# A nanobody against a TusE/DsrC-type sulfur carrier protein

Target sequence: MAEISFQGKTFEVDEDGFLLRFDDWCPEWMEFVKESEGIAEITPDHQKILDFLQDYYKKNGIAPMVRILSKNTGYKLKEVYELFPSGPGKGACKMAGLPKPTGCV

Starting nanobody (VHH): QVQLVETGGGLVQPGGSLRLSCTASGFTFSIRYMRWVRQAPGKGLEWLSGILGKTGATTYADSVKGRFTISRDNAKNTLYLQMNSLQPDDTAVYFCAATSKRGVAYLISVEGIDYWGQGTQVTVSS

In silico complex, binder last:
């Protein structure tokens, strides 16, 4: 358990750096993960993936499997790693504020 | 060539305060993720706090949040840890650590440390 402070916001995270509560997500969380991952800017391609992840999670209560992410966004796994250096789970799902995924590779 | 040197440790009474400093050389300090880690007698490494380079994001383990404050002075290549309300179980060797790795994990754990200081002893006792 840890606390992160960034740009006047505080976030509680698990031992792997995932938000404890999805409802704590805000744009400052996205910026924190972007900065910590060394991503220069959030592009429309990043945002498409993040929006899908959040919408899927709101509807289903779990993160999508990578195959579902790829089918619905059109990005292959290689392209997800190009956008999110830590990958779909530790990168994209984390930035989207999803809990540590069991199905997102 | 990389060097991290901690100072400011010592003996303090319970409830007291100390400020640790870590002077860095041999790398670009301003962009480097920095952490404080401690090792109590007979225990493993415990991550305490982390700080991003220029953006000022800070992280704290629950065991020290509200009592410890991490900061950095990029002009002086120096990392700080202000420790307040010290208790006997804060007794440990305190290490400054640096990494070139990117990711949230390298701000909230002991993973991926590239460089360590020699450590400075903090003893909290009556």
């Amino acid at each position: 358990m840890a606390e992160i402070s960034f740009q006047g916001k505080t976030f509680e995270v698990d031992e792997d750096g995932f938000l404890l509560r999805f409802d704590d997500w805000c744009p400052e969380w996205m910026e924190f993960v972007k900065e910590s991952e060394g991503i220069a800017e959030i592009t429309p391609d990043h945002q498409k993936i993040l929006d899908f992840l959040q919408d899927y999670y709101k509807k289903n209560g779990i993160a999508p499997m990578v195959r579902i992410l790829s089918k619905n966004t059109g990005y292959k796994l290689k392209e997800v790693y190009e956008l999110f250096p830590s990958g779909p789970g530790k990168g994209a799902c984390k930035m989207a504020g999803l809990p540590k995924p069991t199905g997102c590779v | 060539q990389v060097q991290l040197v901690e100072t400011g440790g010592g003996l303090v009474q319970p409830g007291g305060s100390l400020r640790l400093s870590c002077t860095a050389s041999g790398f670009t300090f301003s962009i480097r993720y920095m952490r404080w880690v401690r090792q109590a007698p007979g225990k493993g490494l415990e991550w305490l706090s982390g700080i991003l380079g220029k953006t000022g994001a800070t992280t704290y383990a629950d065991s020290v949040k509200g009592r410890f404050t991490i900061s950095r002075d990029n002009a002086k290549n120096t990392l700080y840890l202000q420790m307040n309300s010290l208790q006997p179980d804060d007794t440990a060797v305190y290490f400054c650590a640096a990494t070139s790795k990117r990711g949230v994990a390298y701000l909230i754990s002991v993973e991926g440390i590239d460089y360590w200081g020699q450590g400075t002893q903090v003893t909290v006792s009556s």

The target is a Desulfovibrionaceae protein annotated as tRNA 2-thiouridine synthesizing protein E, or the gamma subunit of dissimilatory sulfite reductase. The site comprises its N-terminal strand (Ala2 to Phe6), an acidic loop around Asp16, and a helix bearing Phe32, Glu35, Ser36 and Glu37, with Lys94 nearby. The binder's CDR2 and adjoining framework run along the strand, while all three CDRs meet the helix. Numbering is sequential along each chain and follows no antibody scheme.

All structures and outcomes here come from computational prediction, and none from an assay.

## 1. Thr58→Asn

Binder Thr58, in CDR2, hydrogen-bonds backbone to backbone with target Ser5. Computationally, the mutant binds less well than the starting design.

Asn58 keeps the bond, and binder Ile108 gains contact with target Ala2, so the contacts do not explain the loss. Asparagine may suit an extended strand less well.

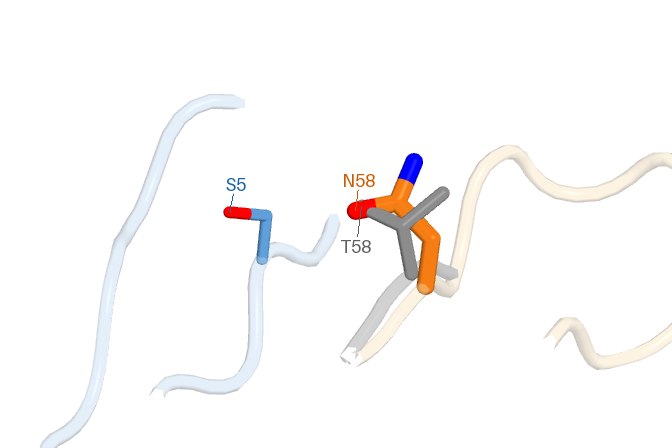
Thr58→Asn beside target Ser5, with the old side chain gray, the new one orange and the target blue. Throughout, dashed lines are the polar contacts of just the one model drawn; the text goes by what most predictions agree on, which may be fewer bonds.

## 2. Val104→Leu

Binder Val104, in CDR3, rests against target Phe32 and Lys94. On the prediction, I'd call this change a loss for binding.

Leucine keeps target Phe32 and reaches Ile4 and Gly17, but leaves Lys94. The longer side chain probably has to settle differently, and its new contacts do not compensate.

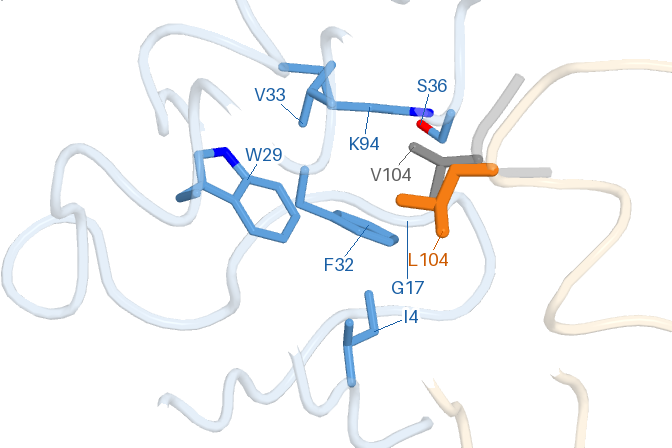
Val104→Leu among target Ile4, Gly17, Phe32 and Lys94.

## 3. Val104→Ser

The same binder valine, against target Phe32 and Lys94, now becomes small and polar. Introduced into the binder, serine lowers the predicted affinity.

Ser104 still touches target Phe32 and hydrogen-bonds to Lys94. Binder Lys65 also gains a salt bridge to target Glu3, and binder Ile108 meets target Glu15. These additions apparently cannot replace valine's nonpolar surface beside an aromatic ring.

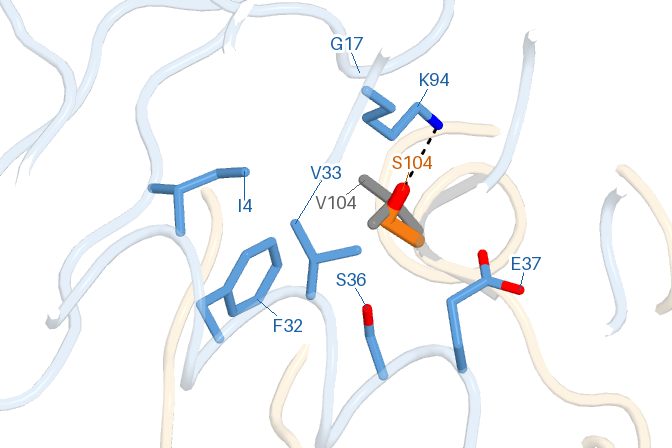
Val104→Ser among target Phe32, Ser36, Glu37 and Lys94.

## 4. Gly103→Arg

Binder Gly103, in CDR3, shares a main-chain hydrogen bond with target Ser36. The mutant's modelled grip is looser than before.

Arginine lies against target Glu37 and hydrogen-bonds to Ser86, but the main-chain bond disappears. Binder Tyr33 loses its bond to the target Glu35 backbone, and binder Arg102 leaves target Glu37. Glycine probably lets the loop approach the helix more closely than a bulky residue can.

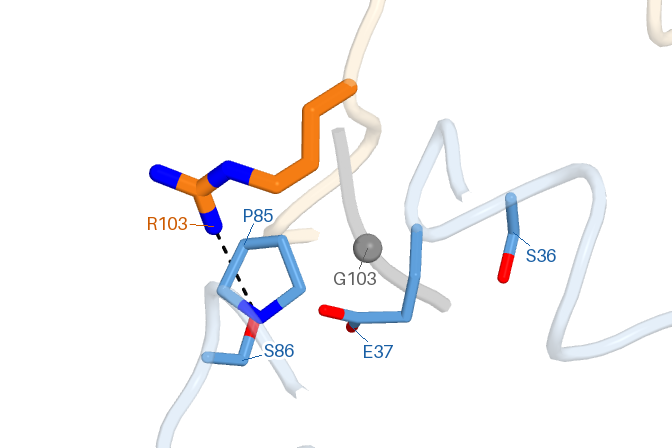
Gly103→Arg near target Ser36, Glu37 and Ser86, with the old binder laid onto the new pose.

## 5. Thr55→Ser

Binder Thr55, in CDR2, touches target Phe6 and Glu35. With serine there, the predicted hold tightens, and this mutant becomes the current lead.

Ser55 keeps target Phe6 and hydrogen-bonds to Glu35 through both backbone and side chain, while binder Leu52 gains contact with that glutamate. Removing threonine's methyl branch may relieve crowding and let the turn settle, which could matter more than the new bonds themselves.

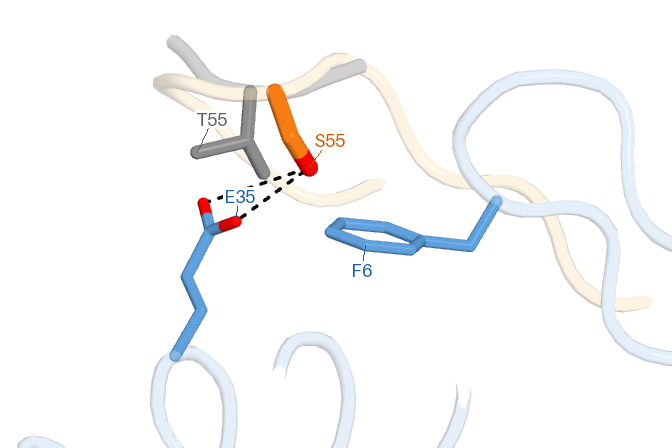
Thr55→Ser beside target Phe6 and Glu35.

## 6. Arg102→Lys

Binder Arg102, in CDR3, lies against target Glu37. Computationally, the lysine mutant binds better than the current lead, and the change is carried forward.

Lysine preserves the positive charge and touches target Gly38 as well as Glu37. The backbone of binder Val104 gains a hydrogen bond to target Glu37. A slimmer cation may fit the end of the helix more easily.

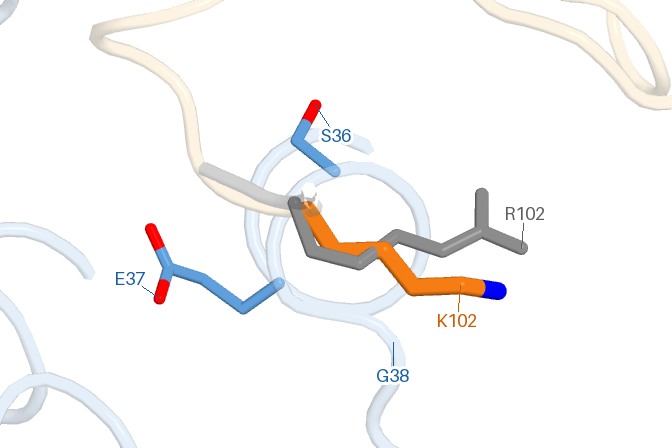
Arg102→Lys beside target Ser36, Glu37 and Gly38.

## 7. Lys54→His

Binder Lys54, in CDR2, only grazes target Glu35. I'd call histidine neutral for predicted binding, and the lead keeps lysine.

His54 makes no lasting contact. Binder Leu52 loses target Phe32 and Glu35, and binder Ser55 loses target Phe6, at no evident cost. The side chain at 54 probably contributes little.

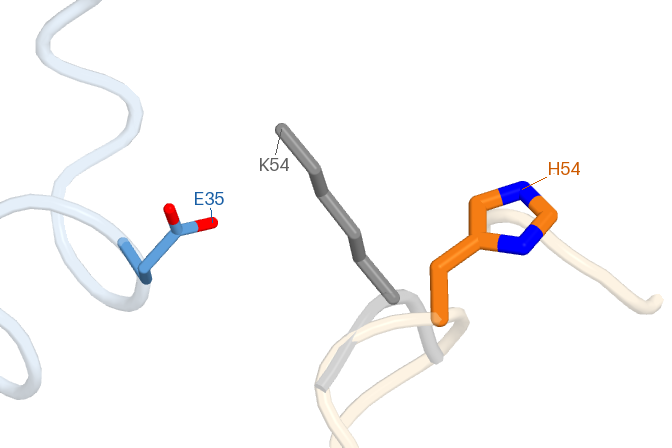
Lys54→His near target Glu35.

## 8. Ser55→Ala

Binder Ser55 touches target Phe6 and hydrogen-bonds to Glu35. Introduced here, alanine leaves the predicted affinity about the same, and serine stays.

Ala55 rests on target Glu35 without hydrogen bonds, and binder Leu52 and Lys102 lose some contact with the helix. The hydroxyl thus seems dispensable, which suggests that serine's advantage over threonine lies in shedding the branch.

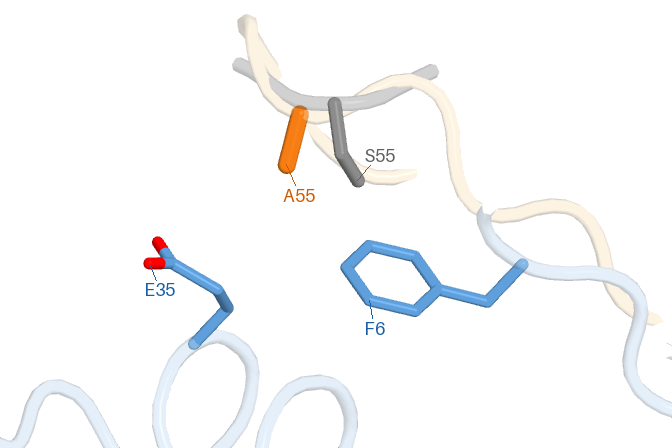
Ser55→Ala beside target Phe6 and Glu35.

## 9. Ala105→Pro

Binder Ala105, in CDR3, has no persistent contact with the target. The proline mutant's computed grip is far looser than the lead's.

Pro105 merely brushes target Glu37, Ser86 and Lys94. Binder Leu107 and Ile108 gain contacts, but binder Tyr33 loses its hydrogen bonds to the backbone of target Glu35 and Ser36, along with its packing on the latter. Proline's ring probably reshapes CDR3 and thereby unseats CDR1 from the helix.

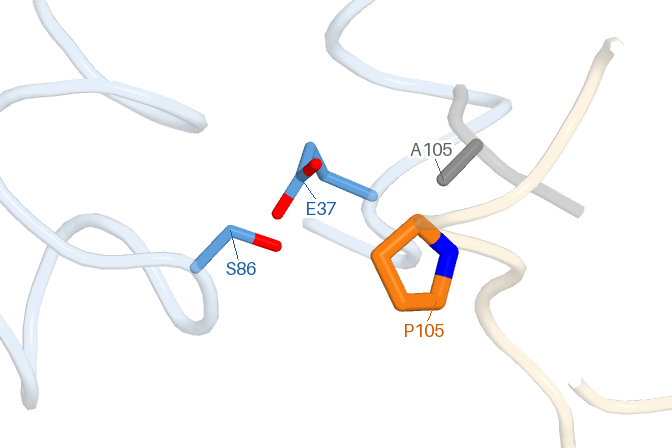
Ala105→Pro near target Glu37 and Ser86, with the old binder superposed on the new pose.

## 10. Ser55→Asn

Binder Ser55, the partner of target Phe6 and Glu35, now takes an amide side chain. With asparagine, the predicted hold is essentially unchanged, and the lead stands.

Asn55 keeps target Phe6 but not the bonds to Glu35, and binder Leu52 and Lys102 again lose contacts. Like serine and alanine, asparagine is unbranched at the β-carbon, which may be what this position requires.

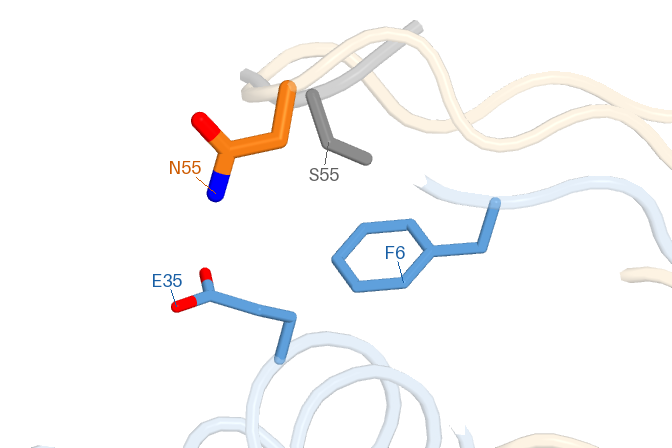
Ser55→Asn beside target Phe6 and Glu35.

## 11. Ile108→Phe

Binder Ile108, in CDR3, leans on target Asp16. Computationally, the mutant compares unfavorably with the current lead.

The ring moves onto target Ala2, Ile4, Val13 and Gly17. Meanwhile binder Thr59 loses target Ile4, binder Val104 loses target Phe32, and binder Tyr33 loses its bond to target Glu35. Phenylalanine seems to win its place by displacing better-seated neighbors.

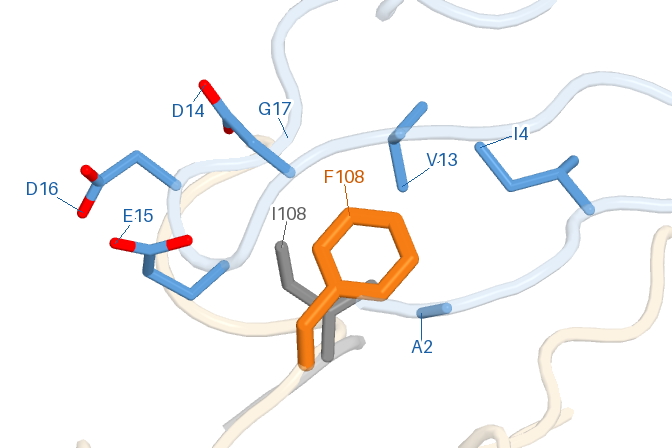
Ile108→Phe among target Ala2, Ile4, Val13, Asp16 and Gly17.

## 12. Leu107→Ser

Binder Leu107, in CDR3, sits against target Phe32. I'd call serine a heavy loss for predicted binding.

The mutant cannot be placed reliably on the target, so its contacts are unknown. Leucine plausibly completes a hydrophobic cluster around target Phe32, which a short polar side chain cannot do.

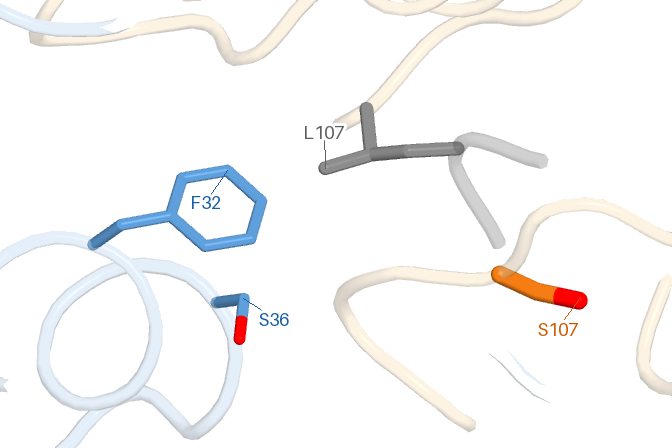
Leu107→Ser near target Phe32 and Ser36.

## 13. Thr58→Tyr

Binder Thr58 pairs through its backbone with target Ser5. Introduced at this position, tyrosine compromises the expected affinity.

Tyr58 preserves the pairing and adds packing against target Ser5. The contacts offer no reason for the decline.

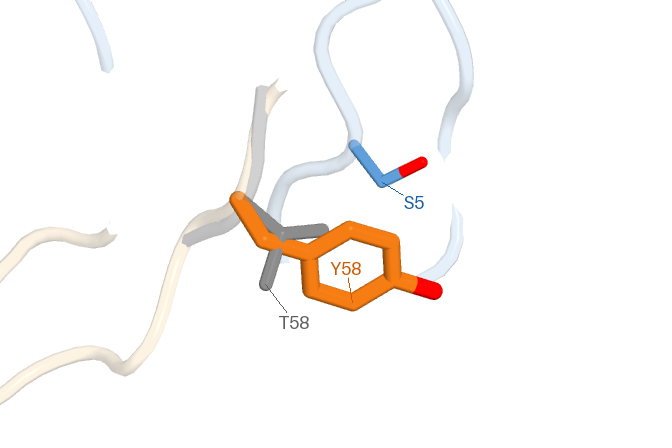
Thr58→Tyr beside target Ser5.

## 14. Ala57→Pro

Binder Ala57, in CDR2, nestles against target Phe6 and Phe32. The mutant's modelled grip is looser than before.

Proline touches both rings, yet binder Leu52 loses target Phe32, binder Ser55 loses target Phe6, and binder Tyr33 loses its bond to target Glu35. Its bulk or its constrained backbone probably disturbs the surrounding fit.

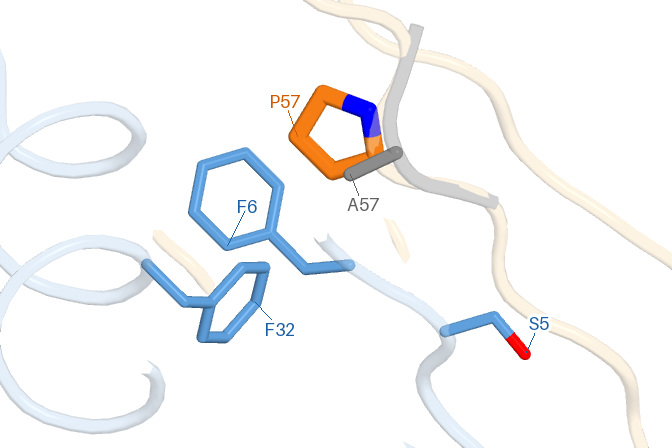
Ala57→Pro beside target Ser5, Phe6 and Phe32.

## 15. Gly53→Pro

Binder Gly53, in CDR2, makes no lasting contact with the target. With proline, the predicted hold tightens, and the change joins the current lead.

Pro53 only skims target Glu35, so direct contact hardly explains the gain. Replacing a flexible glycine may instead steady CDR2 in its binding shape.

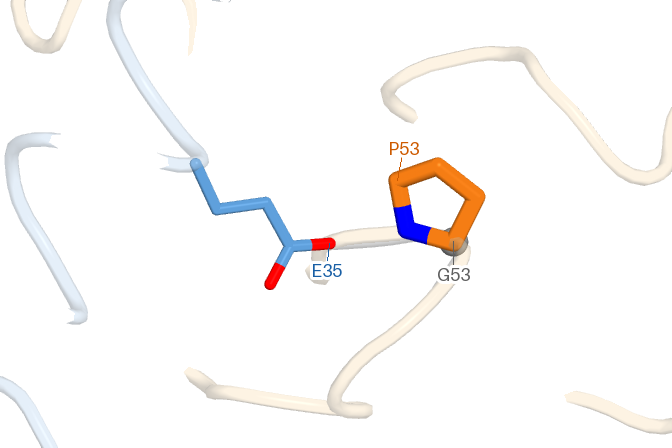
Gly53→Pro near target Glu35.

## 16. Thr58→Ile

Binder Thr58, the backbone partner of target Ser5, is exchanged for a nonpolar β-branched residue. Computationally, this mutant binds less well than the current lead.

The backbone bond persists, again leaving the loss unexplained by contacts. Branching alone is evidently insufficient, and threonine's combination of branch, small size and hydroxyl may be what counts.

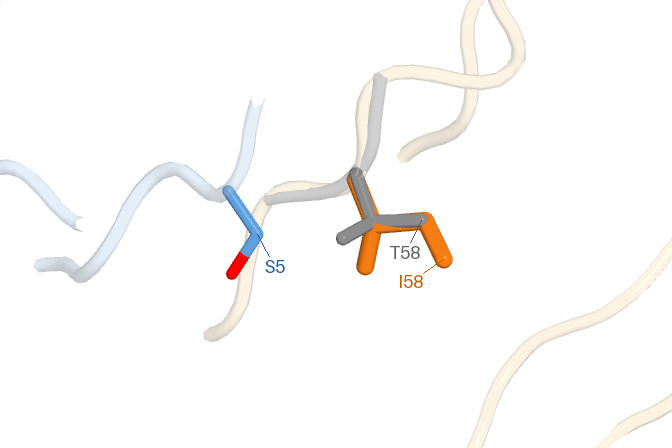
Thr58→Ile beside target Ser5.

## 17. Thr59→Asn

Binder Thr59, in CDR2, rests on target Ile4. On the prediction, I'd call asparagine a major loss for binding.

Asn59 still touches target Ile4, but other contacts shift. Binder Leu52 loses target Ser36, binder Ile108 loses target Asp16, and binder Val104 gives up its bond to target Glu37 while reaching Gly17. Threonine's methyl group and preference for strands may help set the angle of the whole binder.

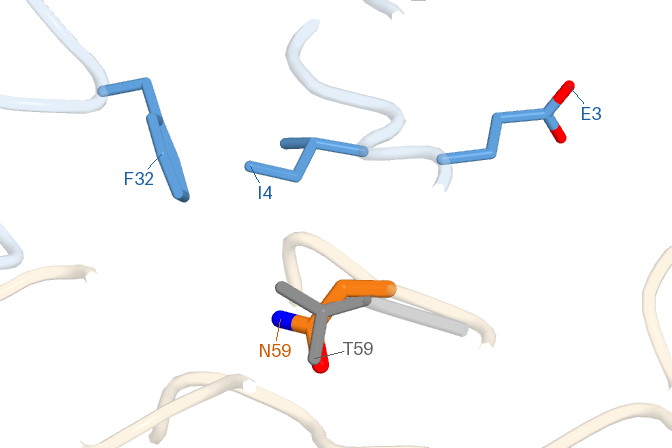
Thr59→Asn among target Glu3, Ile4 and Phe32.

## The resulting design and what the target favors

The best design carries Gly53→Pro + Thr55→Ser + Arg102→Lys and is predicted to bind far better than the starting nanobody.

Final sequence: QVQLVETGGGLVQPGGSLRLSCTASGFTFSIRYMRWVRQAPGKGLEWLSGILPKSGATTYADSVKGRFTISRDNAKNTLYLQMNSLQPDDTAVYFCAATSKKGVAYLISVEGIDYWGQGTQVTVSS

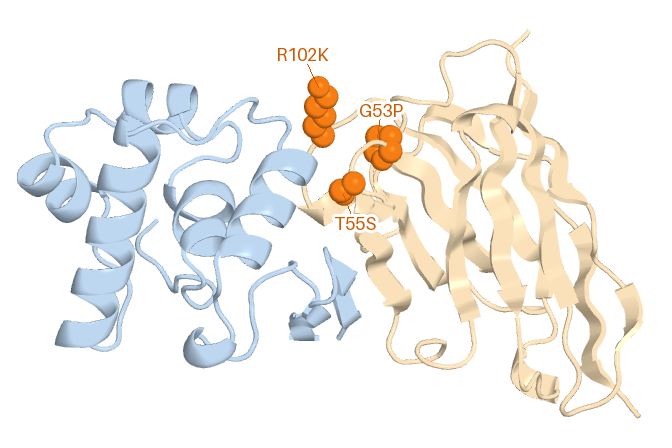
The final complex, with the target pale blue, the binder pale orange and the changed side chains as orange spheres.

The predictions favor a binder that recognizes the target's main chain. Binder Thr58 and Tyr60 pair with target Ser5 and Glu3, while binder Tyr33 and Gly103 hydrogen-bond to the helix backbone around target Ser36. Threonine at binder positions 58 and 59 and glycine at 103 outperform the replacements tried.

Between strand and helix, target Phe32 calls for closely fitted aliphatic side chains, supplied by binder Leu52, Ala57, Val104 and Leu107, with binder Ile108 alongside on target Asp16. Near the helix's glutamates, the predictions favor proline at binder position 53, a small residue without a β-branch at 55, and lysine over arginine at 102, although that lysine is not a steady contact in the final model. Position 54 accepts lysine or histidine.

The binder changes to avoid, by these predictions, are extra bulk at 103, 104 or 108, a small polar residue at 104 or 107, and proline at 57 or 105. Several of these gain new contacts yet fare worse, so preserving the fit around target Phe32 and the helix backbone comes first.